The target is a carrier domain-containing protein from Pseudomonas.

Target sequence: MLEDTLKADITADYTAWIEEALENPVAQDENFLDVGGNSMIALELNKRLRKKYDIEVSIEKLFNKSIADAINHSLNQ

Starting nanobody, numbered sequentially: QVQLVETGGGLVQPGGSLRLSCTASGFTSRGSMRTWYRQAPGKQRELVAVISSNGEYINYTDSVRGRFTISRDNTKNMVYLQMNSLKPEDTAVYYCNVIRSESWGQGTQVTVSS

Predicted complex (target, then binder):
């Protein structure tokens, strides 16, 4: 289904961008802050998301939920 | 509030072509990935094609890949769907939208029949 493909493409890019910023592998079920994320990285990630996909991830969700849950929230809202 | 107007539908023979147009007004552009959906009688509405605001992301459902082309003109706030090699299975009402919008236009009927 195209909807599932869109979600998969966004999720793959987003996790790859996090891994690039942190220079470490990251699992989607981890929390962004727990793996070393911070507000500067979160803002840069949203700049990239807006440019390629016209979306943003809520920084509140990114800080308080898993990476996967934060992405899922942005796609449903 | 988004207001959507789809045009360009019609009756066409198998193998024919149509170009659909989408006008959106009242729209300011957060999350402005644009979409085409279709709904055949007795079926659920399905997402057919997407295009991001700068065109960097474009994708299609498998049944139309290689036959349909989505494009946009941001200066006119227009989105298009070029449909080539049309098949009877493409018969549906076609709707354009903005991703995550719950507002729908009237749609435009495409009928592919010999």
């Amino acid at each position: 289904m195209l909807e599932d493909t869109l979600k998969a493409d966004i999720t793959a890019d987003y996790t790859a961008w996090i891994e690039e910023a942190l220079e470490n592998p990251v699992a989607q079920d981890e929390n962004f802050l727990d793996v070393g994320g911070n507000s500067m990285i979160a803002l840069e990630l949203n700049k990239r998301l807006r440019k390629k996909y016209d979306i943003e991830v809520s920084i509140e969700k990114l800080f308080n939920k898993s990476i996967a849950d934060a992405i899922n929230h942005s796609l449903n809202q | 509030q988004v207001q959507l107007v789809e045009t360009g539908g019609g009756l066409v023979q198998p193998g024919g072509s149509l170009r659909l147009s989408c006008t959106a007004s009242g729209f300011t552009s957060r999350g402005s990935m644009r979409t085409w959906y279709r709904q055949a009688p007795g079926k659920q509405r399905e997402l057919v094609a997407v295009i991001s605001s700068n065109g960097e992301y474009i994708n299609y459902t498998d049944s139309v890949r290689g036959r349909f082309t989505i494009s946009r003109d941001n200066t006119k706030n227009m989105v298009y769907l070029q449909m080539n090699s049309l098949k009877p299975e493409d018969t549906a009402v076609y709707y354009c939208n903005v991703i995550r919008s719950e507002s729908w236009g009237q749609g435009t009927q495409v009928t592919v029949s010999s």

All structures and binding outcomes described here come from computation, and none has been measured experimentally.

## Positions 33 and 53

The M33L/S53R mutant is predicted to bind more weakly than the starting nanobody. Leucine preserves Met33's packing against target Leu6 and Tyr53, but not its backbone hydrogen bond to target Asp54. Arg53 keeps only the backbone bond to that aspartate, so the loosened hydrogen bonding may be responsible.

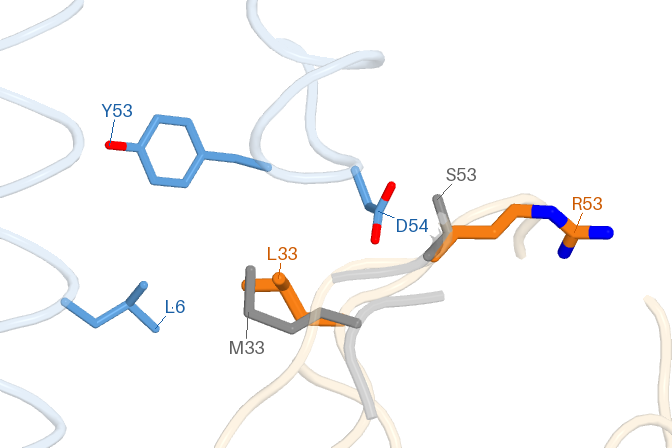
M33L/S53R beside target Leu6, Tyr53 and Asp54, with old side chains gray, new ones orange and target residues blue. Each close-up shows one of several predicted models, with close polar atoms joined by dashes; some don't hold up in repeat predictions, and the text doesn't count them.

## Positions 31 and 55

G31K/G55E raises predicted affinity and becomes the best design so far. Lys31, like the glycine before it, only grazes target Asp54, and position 55 still makes no lasting contact. Binder Glu56 now packs against target Lys51, suggesting an indirect effect on CDR2.

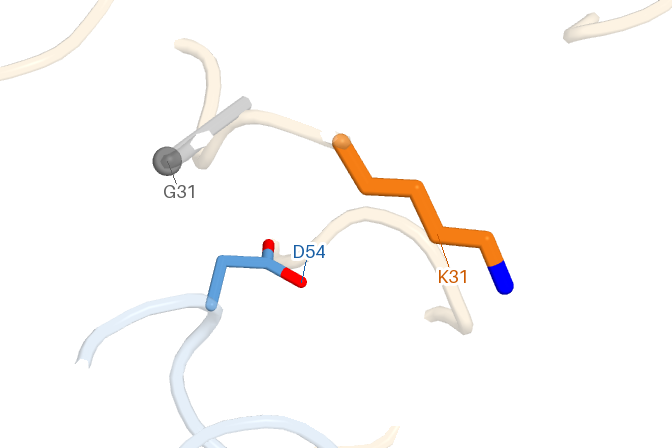
G31K near target Asp54, with the old binder laid onto the new pose.

## Positions 52 and 57

With S52K/Y57K, predicted affinity is far lower, and no reliable complex emerges. Ser52 had hydrogen-bonded to the backbone of target Lys52, while Tyr57 lay against target Leu6, Asp9 and Tyr53 and hydrogen-bonded to Asp9. Lysines probably reproduce neither role, and they bring positive charge toward the target's own lysines.

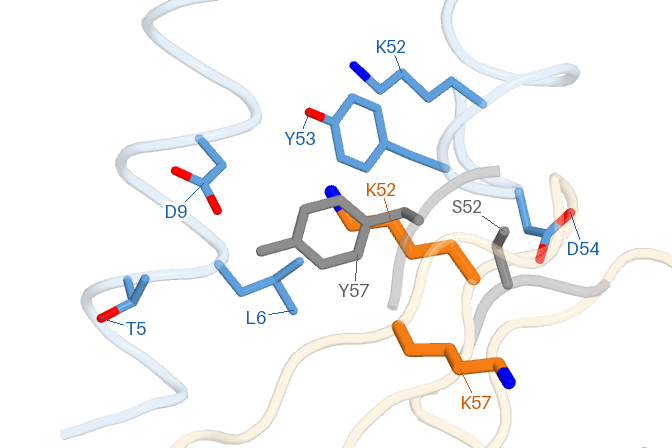
S52K/Y57K laid onto the earlier pose, near target Leu6, Asp9, Lys52 and Tyr53.

## Positions 28 and 99

T28V/I99Y is predicted to bind more tightly, and both mutations are carried forward. Position 28 has no stable contact either way, but Tyr99 packs against target Leu6, which isoleucine scarcely reached. This hydrophobic contact plausibly outweighs the loss of binder Glu56's packing on target Lys51 and binder Asn59's hydrogen bond to target Asp9.

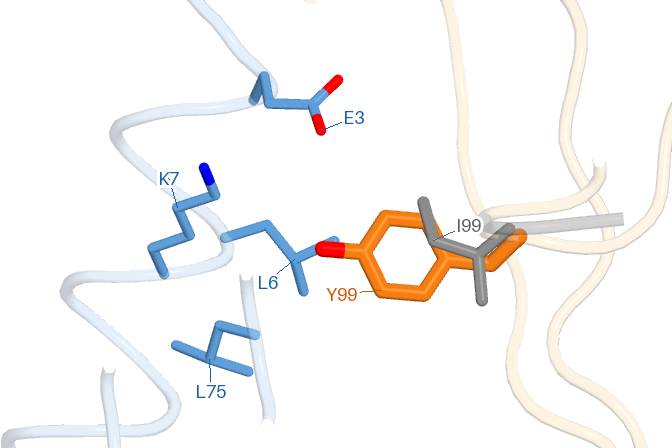
I99Y among target Glu3, Leu6, Lys7 and Leu75.

## Positions 52 and 54

S52R/N54L lowers predicted affinity sharply and leaves the binding mode uncertain. Ser52 and Asn54 had hydrogen-bonded to the backbone of target Lys52 and Lys51, respectively. Arginine may be too long for this close approach, and leucine's side chain cannot form hydrogen bonds.

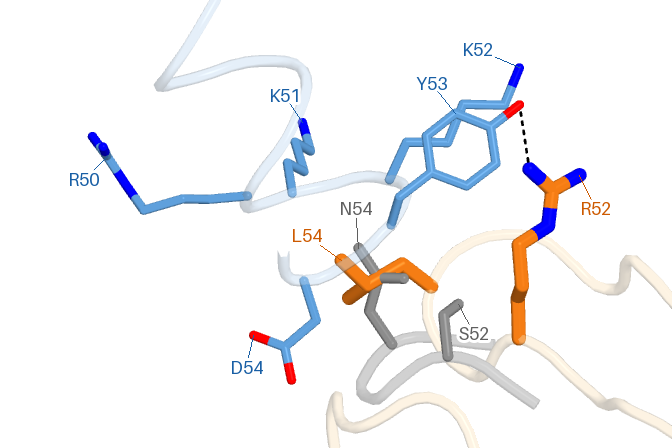
S52R/N54L beside target Lys51, Lys52 and Tyr53.

## Positions 30 and 54

Predicted affinity is higher for R30S/N54T, which becomes the best design so far. Position 30 remains without a steady partner. Thr54 keeps asparagine's hydrogen bond to the backbone of target Lys51 and adds packing against that residue, as its hydroxyl and methyl groups would allow. Binder Glu56 and Tyr57 also gain packing on target Lys51 and Lys52, respectively, suggesting a better-seated loop.

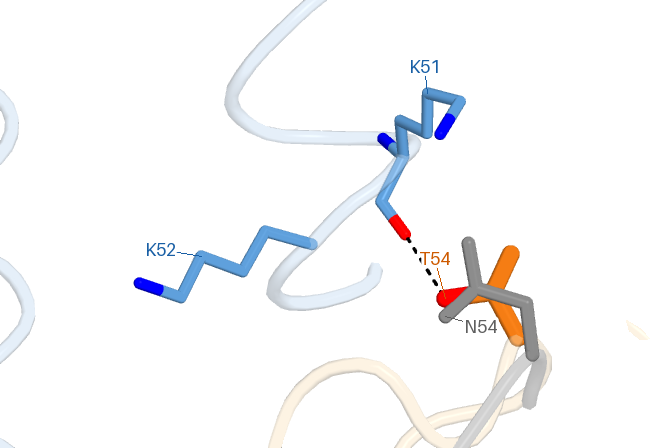
N54T next to target Lys51 and Lys52.

## Positions 31 and 33

The K31N/M33H mutant is predicted to bind much more weakly than the best design so far. Position 31 stays peripheral. His33 hydrogen-bonds to the backbone of target Tyr53 and packs on target Asp54, but gives up methionine's packing on Leu6 and Tyr53. Binder Tyr99 moves from target Leu6 to Ile55, and binder Arg100 loses its bond to the backbone of target Ser74. The new polar contact apparently cannot compensate.

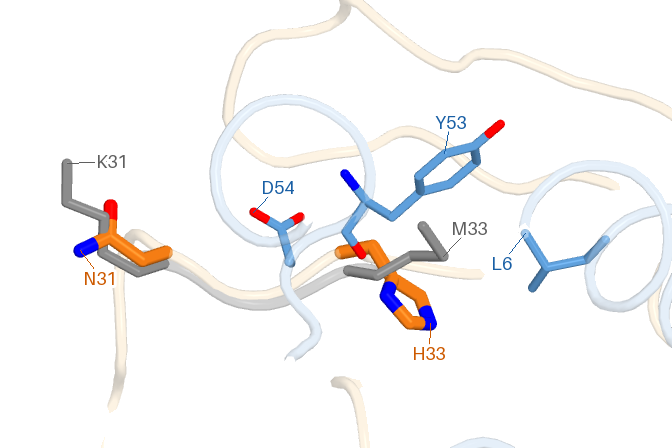
K31N/M33H with target Leu6, Tyr53 and Asp54.

## Positions 53 and 99

S53G/Y99E brings a large fall in predicted affinity. Without serine's hydroxyl, Gly53 holds target Asp54 through the backbone alone. Glu99 abandons target Leu6, as does binder Met33, and merely brushes target Asp54 and Ile55. A carboxylate probably suits this partly hydrophobic, partly acidic surface poorly.

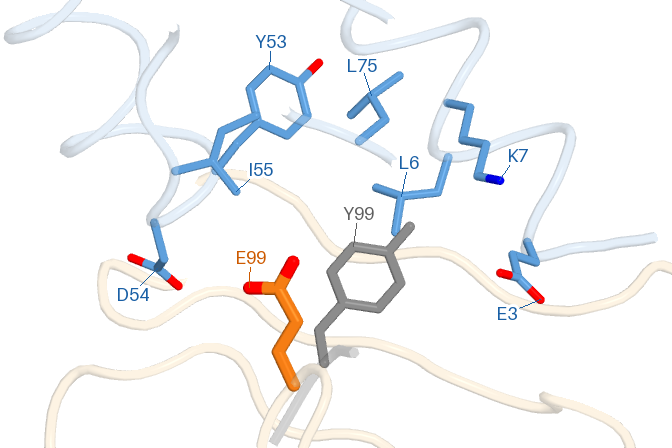
Y99E near target Leu6, Asp54 and Ile55.

## Positions 30 and 52

For S30T/S52N, predicted affinity is much lower. Position 30 still has no steady contact. Asn52 extends serine's hydrogen bonding to the backbones of both target Lys51 and Lys52, yet binder Thr54 and Glu56 lose their packing on these lysines. The larger amide may displace its neighbours.

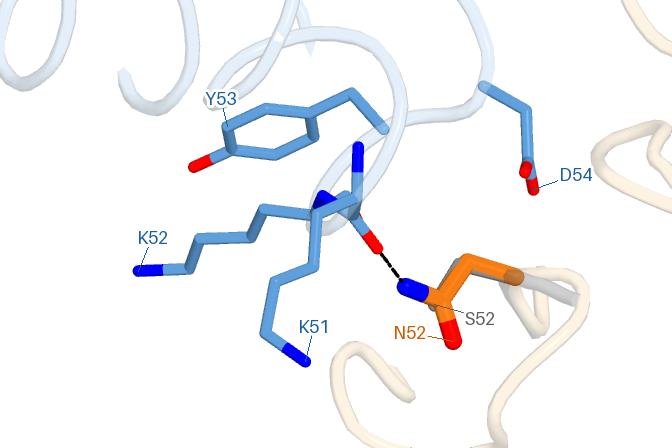
S52N beside target Lys51, Lys52 and Tyr53.

## Positions 33 and 53 revisited

M33Q/S53L is predicted to bind far more weakly. Gln33 contacts target Tyr53 and Asp54 but loses methionine's packing on Leu6, while Leu53 cannot supply serine's side-chain hydrogen bond to target Asp54. Either mismatch could contribute.

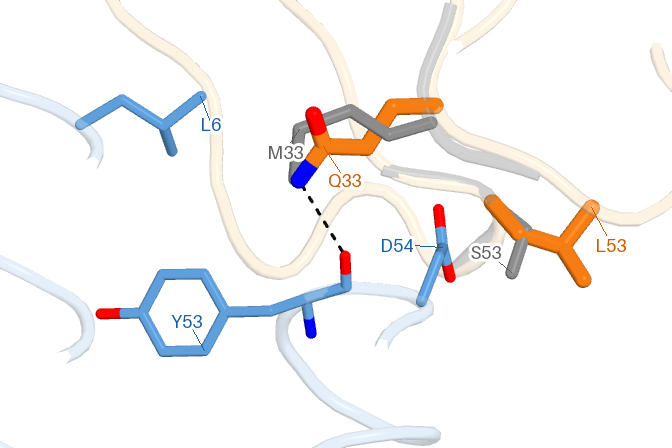
M33Q/S53L with target Leu6, Tyr53 and Asp54.

## Positions 33 and 54

Predicted affinity drops steeply with M33V/T54N. The shorter Val33 retains packing on target Tyr53 but loses Leu6 and the backbone bond to Asp54. Asn54 hardly reaches target Lys51, which threonine had gripped, and binder Glu56 loses its packing and its salt bridge to that lysine. Both loops seem less well anchored.

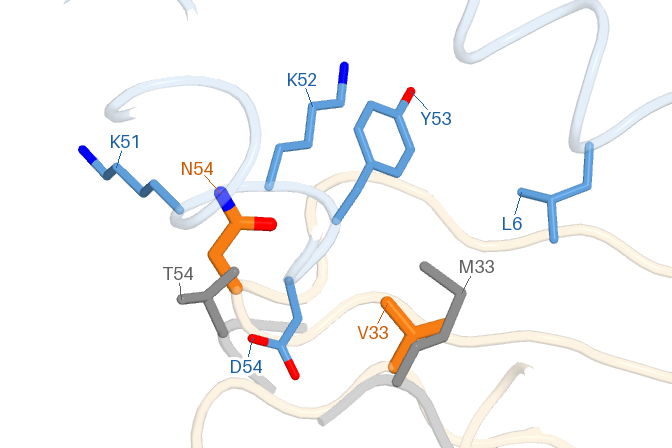
M33V/T54N near target Leu6, Lys51, Lys52 and Tyr53.

## Positions 31 and 56

K31R/E56I leaves predicted affinity essentially unchanged and is not adopted. Arg31, like lysine, only skims target Asp54. Ile56 forfeits the salt bridge to target Lys51 but still packs on Lys51 and Lys52, so contact with their aliphatic stems may matter more than charge pairing.

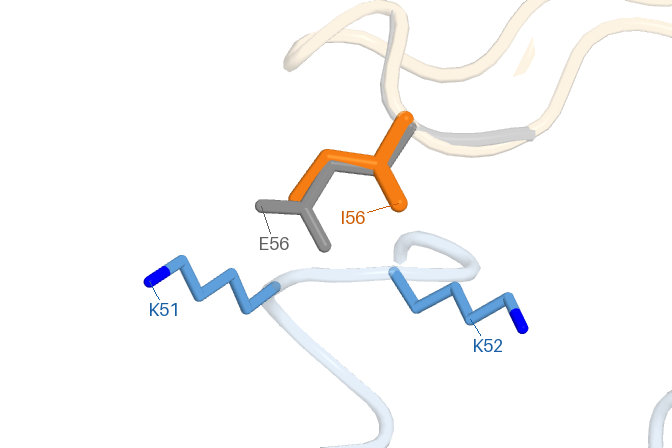
E56I beside target Lys51 and Lys52.

## Positions 31 and 59

K31N/N59I is predicted to bind more weakly. Position 31 remains marginal, while Ile59 keeps asparagine's packing on target Leu2 and adds Leu6. Binder Glu56 loses target Lys52, but the contacts do not clearly explain the decline.

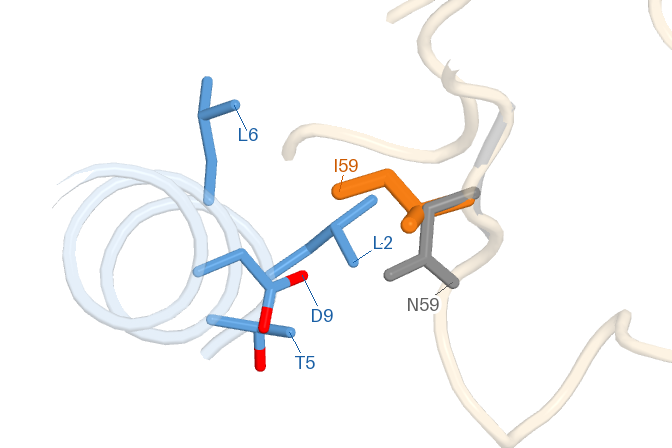
N59I among target Leu2, Thr5, Leu6 and Asp9.

## Positions 32 and 33

With S32Y/M33Y, predicted affinity is far lower. Position 32 stays at the fringe of target Asp54. Tyr33 packs on target Leu6 and Asp54 but loses methionine's contact with Tyr53, and binder Tyr99 shifts from target Leu6 to Ile55. The two rings may compete for space.

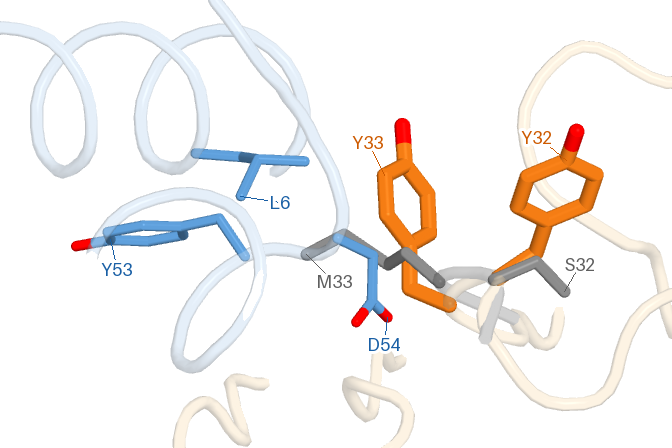
S32Y/M33Y with target Leu6, Tyr53 and Asp54.

## Positions 32 and 99

S32R/Y99W is predicted to bind about as tightly as the best design so far, which is retained. Arg32 engages target Asp54 no more than serine did. Trp99 preserves packing on target Leu6, reaches Ile10 and hydrogen-bonds to Glu3. A larger aromatic seems tolerated, although its extra contacts bring no evident gain.

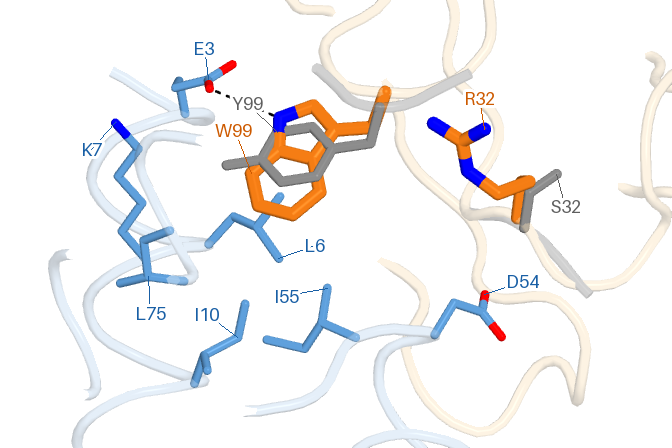
S32R/Y99W near target Glu3, Leu6, Ile10 and Asp54.

## Positions 56 and 57

E56S/Y57N greatly reduces predicted affinity and yields no dependable pose. Glu56 had covered target Lys51 and Lys52, and Tyr57 had spanned target Leu6, Asp9, Lys52 and Tyr53. Two small polar residues probably leave too little surface to pack there.

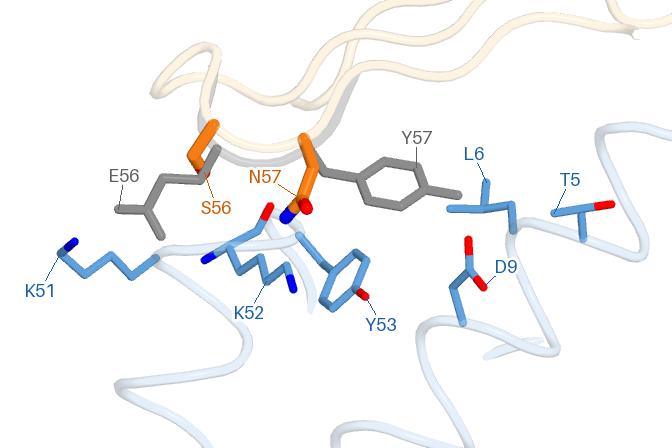
E56S/Y57N laid onto the earlier pose, near target Leu6, Asp9, Lys51 and Lys52.

## Positions 52 and 57 revisited

The S52A/Y57F mutant is predicted to bind much more weakly. Each mutation removes a hydroxyl: Ala52 loses the bond to the backbone of target Lys52, and Phe57 keeps most of its packing but loses target Asp9. Binder Met33 also leaves target Leu6, and binder Thr54 and Glu56 stop packing on target Lys51. These hydroxyls may help position the surrounding residues.

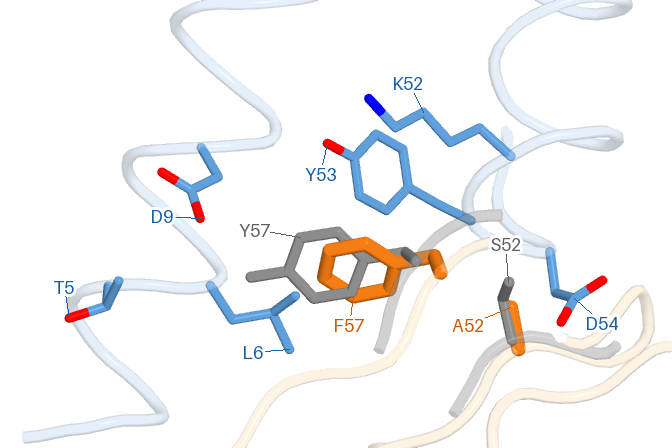
S52A/Y57F with target Leu6, Asp9, Lys52 and Tyr53.

## Positions 52 and 99

Predicted affinity is lower for S52N/Y99F. Asn52 again bonds to the backbones of target Lys51 and Lys52, and Phe99 keeps target Leu6 while adding Ile55. These richer contacts do not explain the loss, although both mutants carrying Asn52 fare worse.

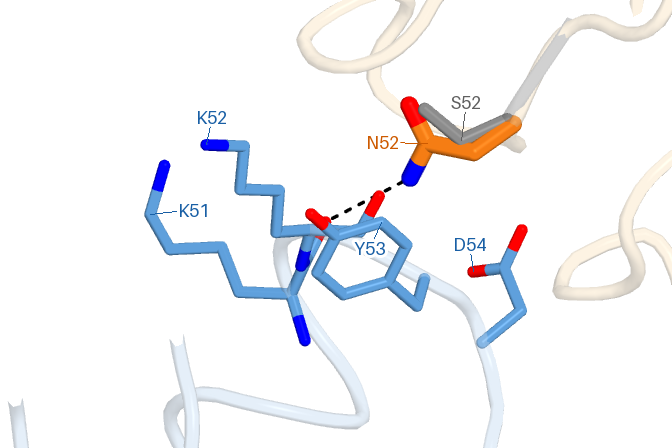
S52N near target Lys51, Lys52 and Tyr53.

## What the predictions favor

The best design overall carries T28V/R30S/G31K/N54T/G55E/I99Y and is predicted to bind far more tightly than the starting nanobody, with a confidently modelled interface.

Final sequence: QVQLVETGGGLVQPGGSLRLSCTASGFVSSKSMRTWYRQAPGKQRELVAVISSTEEYINYTDSVRGRFTISRDNTKNMVYLQMNSLKPEDTAVYYCNVYRSESWGQGTQVTVSS

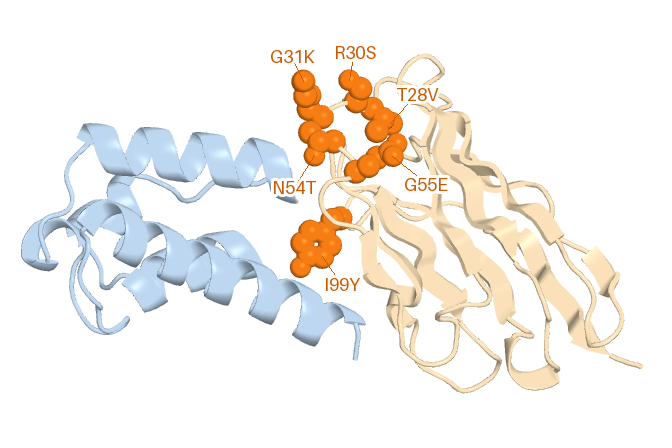
The final complex, with the target pale blue, the binder pale orange and the mutated side chains as orange spheres.

Because the mutations come in pairs, individual preferences remain inferences. Around target Leu6 and Tyr53, the predictions favor a flexible, hydrophobic methionine at binder position 33, a large aromatic such as tyrosine or tryptophan at 99, and tyrosine at 57, whose hydroxyl also reaches target Asp9.

Along target Lys51 to Asp54, they favor the binder's small hydroxyl-bearing Ser52, Ser53 and Thr54, with a residue at 56 that can pack on the lysines, whether charged or not. Binder Tyr37, Leu47 and Asn59 hold target Leu2 and Glu3, while binder Arg100 engages target Ser74, Leu75 and Gln77.

The predictions disfavor replacing binder Met33 or Ser52, removing the hydroxyls at 53 and 57, and placing an acid at 99. Additional contacts alone do not ensure higher predicted affinity, particularly when neighbouring residues lose theirs.